# Design review: an antibody Fv against a Chloroflexota acylphosphatase

A histidine on one of the target's β-strands is the landmark of this site, lying where the antibody's heavy and light chains meet. The target is an acylphosphatase from a Chloroflexota bacterium. All structures and binding effects described here are model predictions, and none is an experimental finding.

Target sequence: MKIVSILINGKVQGVGFRAFVLGCANSRGLIGWVKNLRDGRVNIVAGGSEHDLDVFLAAVKSGPPGSKVNHIIVDEVQYDERLNNGLQNFVVVGR

Starting Fv: VH: EVQLVESGGGLVQPGGSLRLSCAASGFSVSKYAISWVRQAPGKGLEWVASIDLDGGTTDYADSVKGRFTISADTSKNTAYLQMNSLRAEDTAVYYCARSYELRSPFQLWGQGTLVTVSS VL: DIQMTQSPSSLSASVGDRVTITCRASQDIDFDLAWYQQKPGKAPKLLIYSADYLRSGVPSRFSGSGSGTDFTLTISSLQPEDFATYYCQQEDKTPLTFGQGTKVEIK

In silico complex, binder last:
């Protein structure tokens, strides 16, 4: 299982972005989470096959209507406590 | 094992040419941006050139435009820096580095190859 | 072009000290700043990206902060392996530019 940490800057809060990410993740069977950061960025941690993550990232770059992705940073991580300790779905974190 | 290995450095006279190679293993270069960053002896880091193979975009520092050409061969999983009209101030250790895209941090670095431009 | 200015150019510190390095961009770069560590004869190593995100595998004594034009790298308790040169780098626009470096030396 490959795990990526994704950080997104732009018009990405208040535009249905987290719901969009959830739908993209579920269509590929990814595990992980997405949350809004207080500074206006969005953070995603996603686990799955390399191929499924590549398809997911392409979709996230586009974003939902009304969003604008100005900058996306992707970092491959070796371990995530939730994902490596039995998380079996993709969830939206926070309200 | 994920790594980058530079080669092709050496001693060359001013006005000469040299081609550096950056061989990637453990990942496909076609999914990333590859950059060259140089460091003159005792000096800081200077970005030289980048190629984003996903988008086909290249860009260069002003100090090397018209003299250096960055390219890649995806079938060999290798990026290249063709350096022409070399000057003494091009003397440096040349690193290749990988990033997710052009405007992203350099997450993976090679160990560098030394280019010396001297009479 | 975006100029990156680090301060100080060098500092001397003892093991256990808190070390702070600053980086100033000549224009607003939002969060688009990375910090690298480099030891003599070695390639740079990414520590922090997007101003304040610690890269996986980097010790938690390293932290970053800031946005816009003013950024800070902090080492909360300096260790022997932390004596190195540190560079900031903006990734907002090409040409990509680095600060001039800060050498952290043993006192």
């Amino acid at each position: 299982m490959k795990i990526v940490s994704i950080l997104i800057n732009g018009k990405v809060q208040g535009v249905g972005f987290r719901a969009f990410v959830l739908g993209c993740a579920n269509s590929r069977g990814l595990i992980g989470w997405v949350k809004n950061l207080r500074d206006g960025r969005v953070n995603i941690v996603a686990g799955g096959s390399e191929h499924d993550l590549d398809v997911f990232l392409a979709a996230v770059k586009s974003g939902p209507p009304g969003s604008k992705v100005n900058h996306i940073i992707v970092d491959e991580v070796q371990y995530d406590e939730r994902l490596n300790n039995g998380l079996q779905n993709f969830v939206v974190v926070g309200r | 094992e994920v790594q980058l290995v530079e080669s092709g450095g050496g001693l060359v006279q001013p006005g000469g040419s040299l081609r550096l190679s950056c061989a990637a293993s453990g990942f496909s270069v076609s999914k990333y941006a590859i950059s060259w960053v140089r460091q003159a002896p005792g000096k800081g880091l200077e970005w030289v050139a980048s190629i984003d193979l996903d988008g086909g975009t290249t860009d260069y520092a002003d100090s090397v435009k018209g003299r250096f050409t960055i390219s890649a061969d995806t079938s060999k999983n290798t990026a290249y820096l063709q350096m022409n009209s070399l000057r003494a101030e091009d003397t440096a250790v040349y690193y290749c580095a990988r990033s997710y895209e052009l405007r992203s941090p350099f997450q993976l670095w090679g160990q560098g190859t030394l280019v010396t431009v001297s009479s | 072009d975006i100029q990156m200015t680090q301060s100080p150019s060098s500092l001397s510190a003892s093991v256990g000290d808190r070390v702070t390095i600053t980086c100033r961009a000549s224009q607003d770069i939002d969060f688009d700043l990375a910090w690298y560590q480099q030891k003599p004869g070695k390639a740079p190593k990414l520590l922090i990206y997007s101003a304040d995100y610690l890269r996986s595998g980097v010790p938690s004594r390293f932290s970053g902060s800031g946005s816009g034009t003013d950024f800070t790298l902090t080492i909360s308790s300096l260790q022997p392996e932390d004596f190195a040169t540190y560079y900031c780098q903006q990734e907002d626009k090409t040409p990509l530019t680095f600060g001039q470096g800060t050498k952290v030396e043993i006192k």

Numbering runs sequentially along each chain. Binder residues are marked heavy or light; the others belong to the target.

At the start, heavy Arg103, light Asp32 and light Glu91 surround target His71. Heavy CDR3 lies along the same strand, near Ile73 and Val74, while light CDR1 and CDR2 cover Leu7, Asn9, Leu37 and Arg41. Each variant is built on the incumbent, the best design so far, and compared with it.

## Serine in place of light Phe31, alanine in place of light Asp52

These edits are expected to lower affinity sharply. In the incumbent, Phe31 packs against target Asp39 and Arg41, and Asp52 forms a salt bridge with Arg41 despite lying near the like-charged Asp39. The variant has no reliable pose. Removing both partners of Arg41 probably costs more than relieving the repulsion gains.

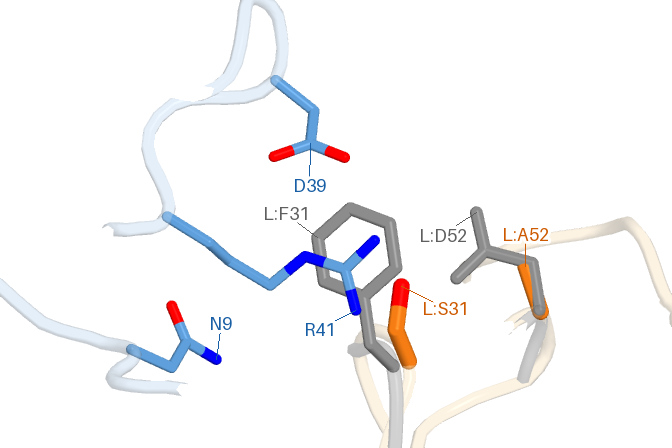
Light Ser31 and Ala52, overlaid on the earlier pose near target Asn9, Asp39 and Arg41, with old side chains gray, new ones orange and target residues blue. Here and below, any dashes link polar atoms that lie close in one sampled model; some don't hold up in repeat predictions, and the text doesn't count them.

## Arginine in place of heavy Tyr100, leucine in place of heavy Arg103

The predicted verdict on this pair is strongly unfavorable. Tyr100 rests on target Lys61 and Val74, and the backbone of Arg103 hydrogen-bonds to His71. The variant cannot be placed with confidence, and the two edits cannot be judged separately.

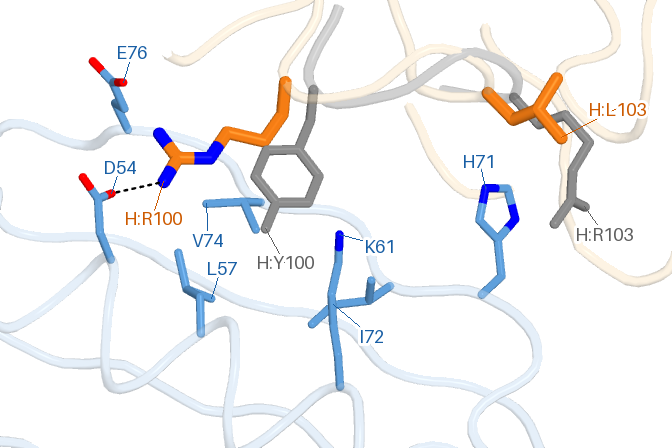
Heavy Arg100 and Leu103 with target Lys61, His71 and Val74.

## Alanine in place of heavy Arg103

The sequence with this edit is predicted to bind far more loosely. No dependable pose emerges, although alanine could in principle keep the backbone bond to target His71. The arginine side chain therefore seems to matter, perhaps by shaping the loop.

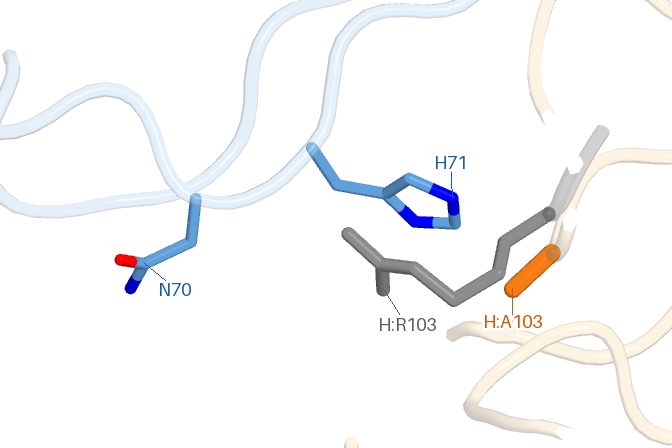
Heavy Ala103 beside target Asn70 and His71.

## Tryptophan in place of heavy Glu101, arginine in place of light Asp30

This variant is predicted to be strongly stabilizing for binding. Glu101 only grazes target His71 and Ile72, whereas tryptophan packs against Lys61, Ile72 and Val74. A broad ring plausibly suits those aliphatic surfaces better than a carboxylate does.

Arg30 gives up the aspartate's hydrogen bond to target Asn9 and settles against Asn70. Light Asp32 takes over the Asn9 bond, and light Ser50 gains packing on Leu7 and another hydrogen bond to Arg41. The credit cannot be divided, and both edits enter the incumbent.

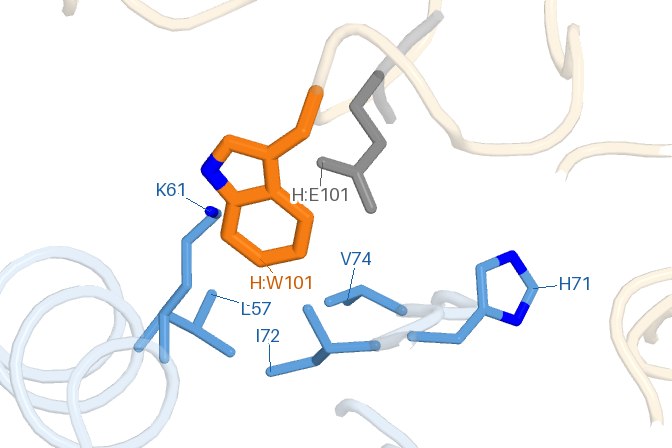
Heavy Trp101 with target Leu57, Lys61, Ile72 and Val74.

## Tyrosine in place of light Phe31

This edit is expected to lower affinity. Both rings pack against target Asp39 and Arg41, so the contacts do not explain why the added hydroxyl is unwelcome. Phenylalanine stays.

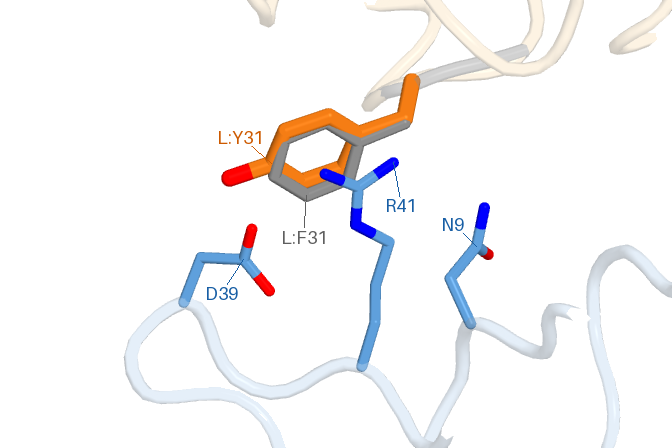
Light Tyr31 near target Asn9, Asp39 and Arg41.

## Arginine in place of light Asp32, leucine in place of light Tyr53

The modelled verdict is heavily unfavorable. Asp32 hydrogen-bonds to target Asn9 and His71, while Tyr53 covers Leu7 and Leu37. The variant finds no convincing pose. A long cation may fit poorly in the aspartate's polar niche, and leucine offers less surface than the ring; either could be responsible.

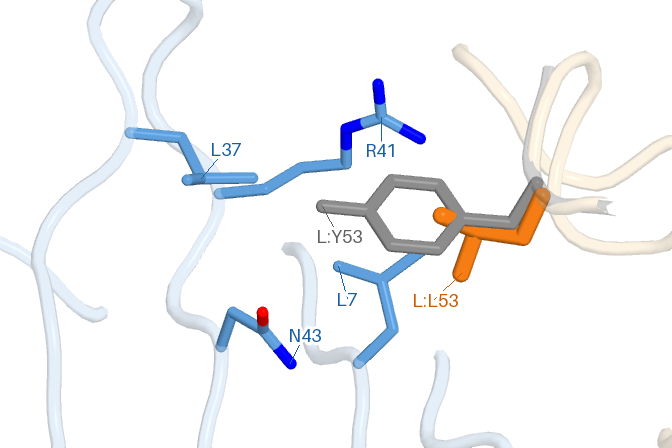
Light Leu53, overlaid on the earlier pose, with target Leu7, Leu37, Arg41 and Asn43.

## Tryptophan in place of heavy Pro105, lysine in place of light Arg55

With these edits, the Fv is predicted to bind much more loosely. Pro105 sits against target Ile73, and Arg55 by now only brushes Asp75. The variant's pose is uncertain. Exchanging a compact, rigid proline for a bulky ring looks the likelier cause, though it is not tested alone.

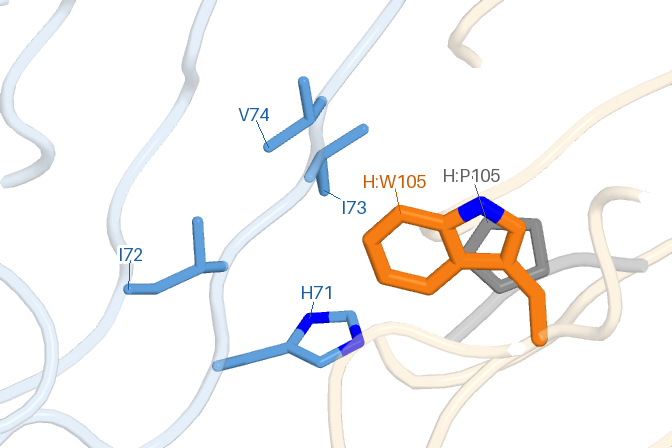
Heavy Trp105 beside the target strand from His71 to Val74.

## Glutamine in place of heavy Tyr32, asparagine in place of light Asp52

This change is computed to be strongly destabilizing for binding. Tyr32 has only marginal contact with target Glu76, but Asp52 holds the salt bridge to Arg41. No trustworthy pose remains. Asparagine keeps the shape without the charge, which hints that the charge matters, although the lost tyrosine could also contribute.

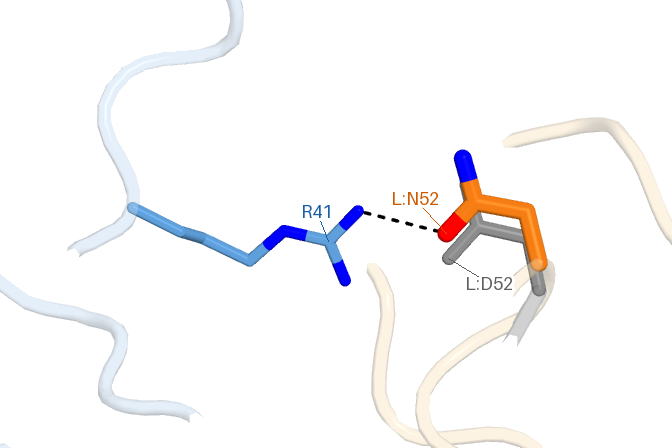
Light Asn52 with target Arg41.

## Tyrosine in place of heavy Trp101, threonine in place of heavy Arg103

These edits are expected to reduce affinity greatly. Trp101 spans target Lys61, Ile72 and Val74, and Arg103 hydrogen-bonds to His71 and the Asn70 backbone. The variant cannot be placed reliably. Since replacing Arg103 alone is already costly, this says little about tyrosine at 101.

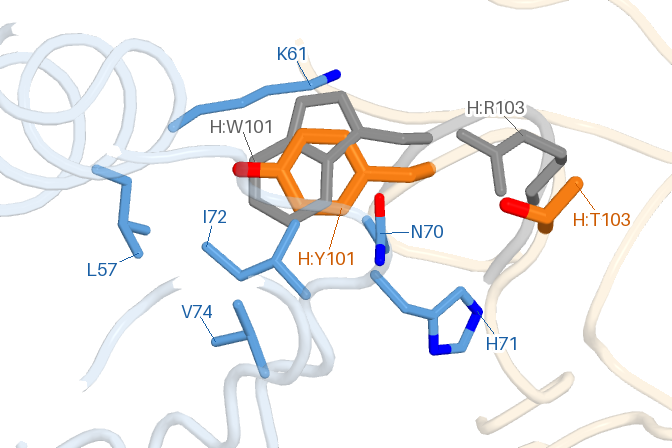
Heavy Tyr101 and Thr103 with target Lys61, Asn70, His71, Ile72 and Val74.

## Asparagine in place of heavy Ser104

The predicted verdict on this edit is favorable. Serine scarcely reaches target Ile72 and Ile73. Asparagine hydrogen-bonds to the backbone of Ile72 and Val74 and packs against Ile73. Its amide can both donate and accept, which likely suits the strand's exposed backbone groups.

Heavy Tyr32 gains a hydrogen bond to target Glu76, and heavy Tyr100 reaches Lys2 and Leu57. The price is the heavy Lys31 salt bridge to Glu50 and two hydrogen bonds, from heavy Arg103 to Asn70 and from light Asp32 to His71. Asn104 joins the incumbent.

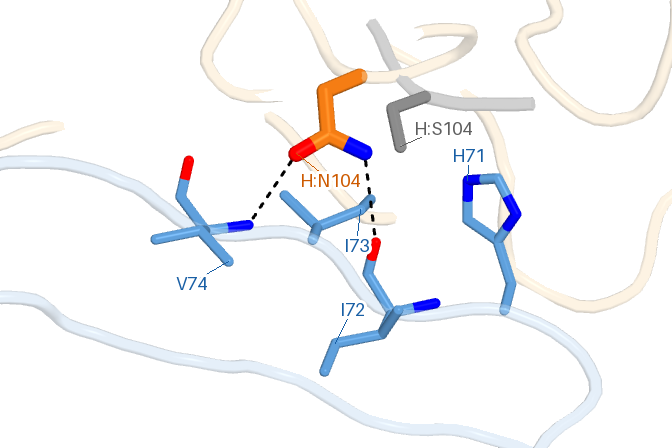
Heavy Asn104 with target His71, Ile72, Ile73 and Val74.

## Asparagine in place of heavy Arg103, tyrosine in place of light Phe31

This sequence is predicted to bind far more loosely. Asn103 keeps the backbone bond to target His71 but loses the arginine's packing against it. Tyr31 stays on Asp39 and Arg41 but leaves Asn9. Both positions have already proved sensitive to single edits, and the backbone bond is evidently not enough here.

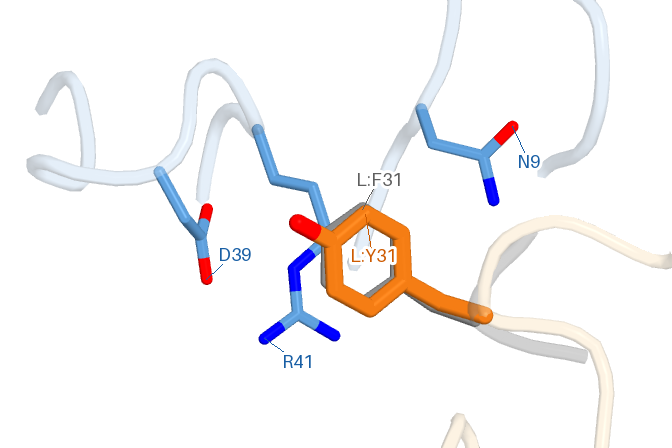
Light Tyr31 with target Asn9, Asp39 and Arg41.

## Asparagine in place of heavy Arg103, phenylalanine in place of heavy Asn104

The prediction for this variant is a large destabilization of binding. The edits replace the residue packed against target His71 and the amide bonded to the Ile72 and Val74 backbone, and no credible pose results. Phenylalanine's side chain cannot make those bonds, but its share of the loss is unknown.

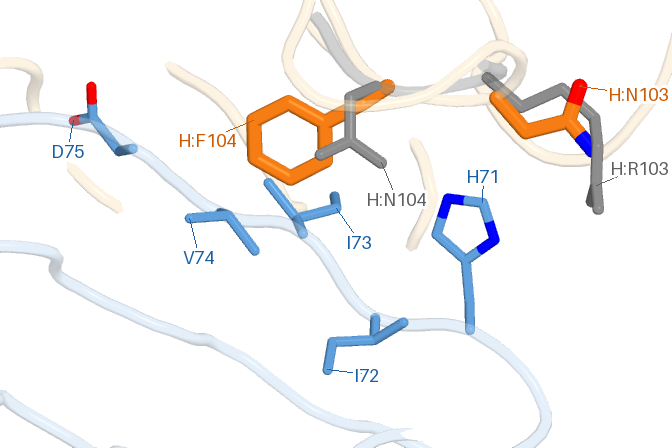
Heavy Asn103 and Phe104, overlaid on the earlier pose, beside target His71 through Asp75.

## Arginine in place of heavy Tyr100, leucine in place of light Tyr53

This pair is expected to lower affinity steeply. Arg100 gains a salt bridge to target Asp54 and stays on Val74, but loses Lys2 and Leu57. Leu53 keeps Leu7 while giving up Leu37 and a hydrogen bond to Asn43. The new charge pair apparently cannot repay the coverage of two aromatic rings.

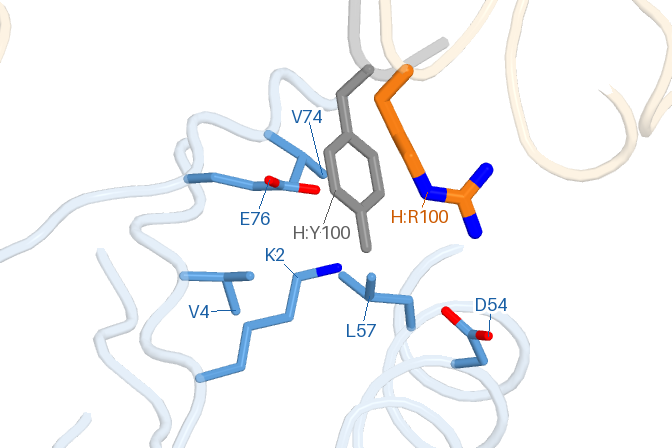
Heavy Arg100 with target Lys2, Asp54, Leu57 and Val74.

## Asparagine in place of heavy Gln107, aspartate in place of light Glu91

The modelled verdict on these edits is favorable. Each shortens a side chain by one methylene. Glu91 hardly meets target His71, whereas Asp91 hydrogen-bonds to it through its own backbone. Asn107 makes no steady contact, surrendering the glutamine's bonds to Asp75 and the Val74 backbone, and heavy Tyr100 loses its bond to Lys2. A better fit around His71 may contribute, but the contacts do not fully explain the gain. Both edits are carried forward.

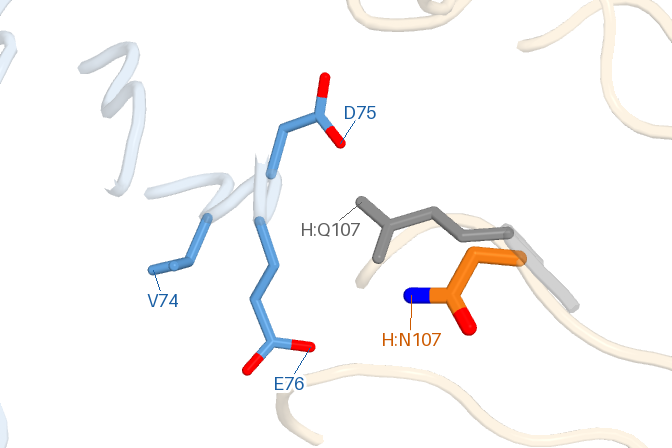
Heavy Asn107 near target Val74, Asp75 and Glu76.

## Histidine in place of light Phe31, glycine in place of light Tyr49

The sequence with these edits is predicted to bind about as tightly as the incumbent. His31 preserves packing on target Asp39 and Arg41. Gly49, in the framework, loses the tyrosine's hold on Asp75 and only skims Ile73, and heavy Tyr32 leaves Glu76. Light Ser50 moves onto Ile73 and light Tyr53 bonds to Ser5, which may compensate. The incumbent stands.

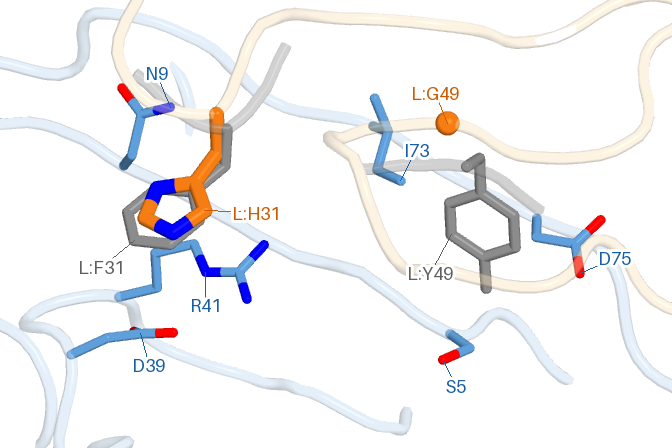
Light His31 and Gly49 with target Asp39, Arg41, Ile73 and Asp75.

## Asparagine in place of light Asp32, leucine in place of light Tyr49

This variant is predicted to be destabilizing for binding. Asn32 keeps the aspartate's contacts with target Asn9 and His71. Leu49 still packs on Ile73 and Asp75 but cannot hydrogen-bond to the latter. Light Arg30 loses a bond to Asn9 and light Tyr53 leaves Leu37, despite new contacts at Ser5 and Asp75. Because glycine at 49 is tolerated in another pairing, the lost charge at 32 is a plausible but unproven cause.

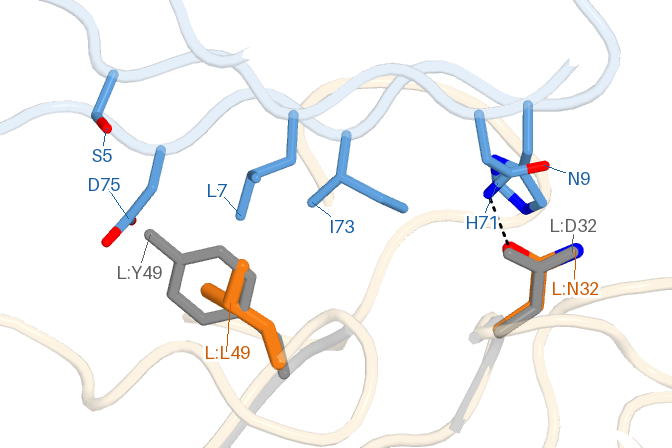
Light Asn32 and Leu49 with target Asn9, His71, Ile73 and Asp75.

## The best design

The best design carries heavy Trp101, Asn104 and Asn107 with light Arg30 and Asp91. It is predicted to bind far better than the start, with a confidently modelled interface.

Final Fv: VH: EVQLVESGGGLVQPGGSLRLSCAASGFSVSKYAISWVRQAPGKGLEWVASIDLDGGTTDYADSVKGRFTISADTSKNTAYLQMNSLRAEDTAVYYCARSYWLRNPFNLWGQGTLVTVSS VL: DIQMTQSPSSLSASVGDRVTITCRASQDIRFDLAWYQQKPGKAPKLLIYSADYLRSGVPSRFSGSGSGTDFTLTISSLQPEDFATYYCQQDDKTPLTFGQGTKVEIK

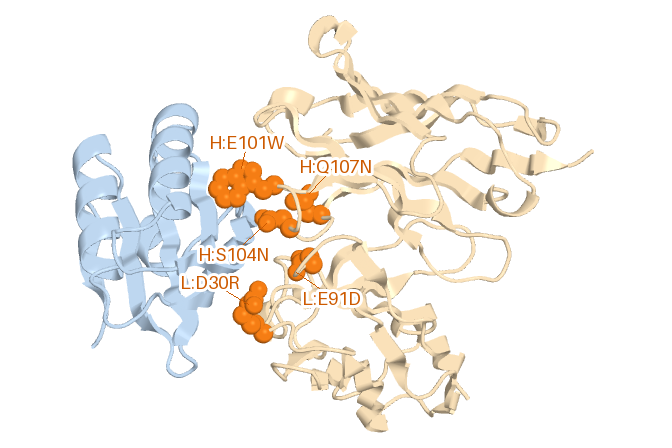
The whole final complex, with the target pale blue, the binder pale orange and side chains that differ from the start as orange spheres.

## What this target wants

The predictions favor a heavy CDR3 fitted closely to the strand from target His71 to Val74. Asparagine at heavy 104 bonds to its backbone, and arginine at heavy 103 sits by His71; each has support from a single edit. Paired edits support tryptophan at heavy 101 and tyrosine at heavy 100 over the patch around Leu57 and Val74, with compact heavy Pro105 against Ile73.

On the light chain, the predictions favor Phe31 and an acidic residue at 52 beside target Arg41, Tyr53 over Leu7 and Leu37, and aspartates at 32 and 91 around His71. Light Arg30, by Asn9 and Asn70, is supported only alongside Trp101. Light Tyr49 and the bonds made by heavy Gln107 appear negotiable.

The predictions argue against replacing heavy Arg103 or putting tyrosine at light 31. Less directly, they argue against removing the charges at light 32 and 52, or trading the rings at heavy 100 and light 53 for nonaromatic side chains, even when a salt bridge is gained.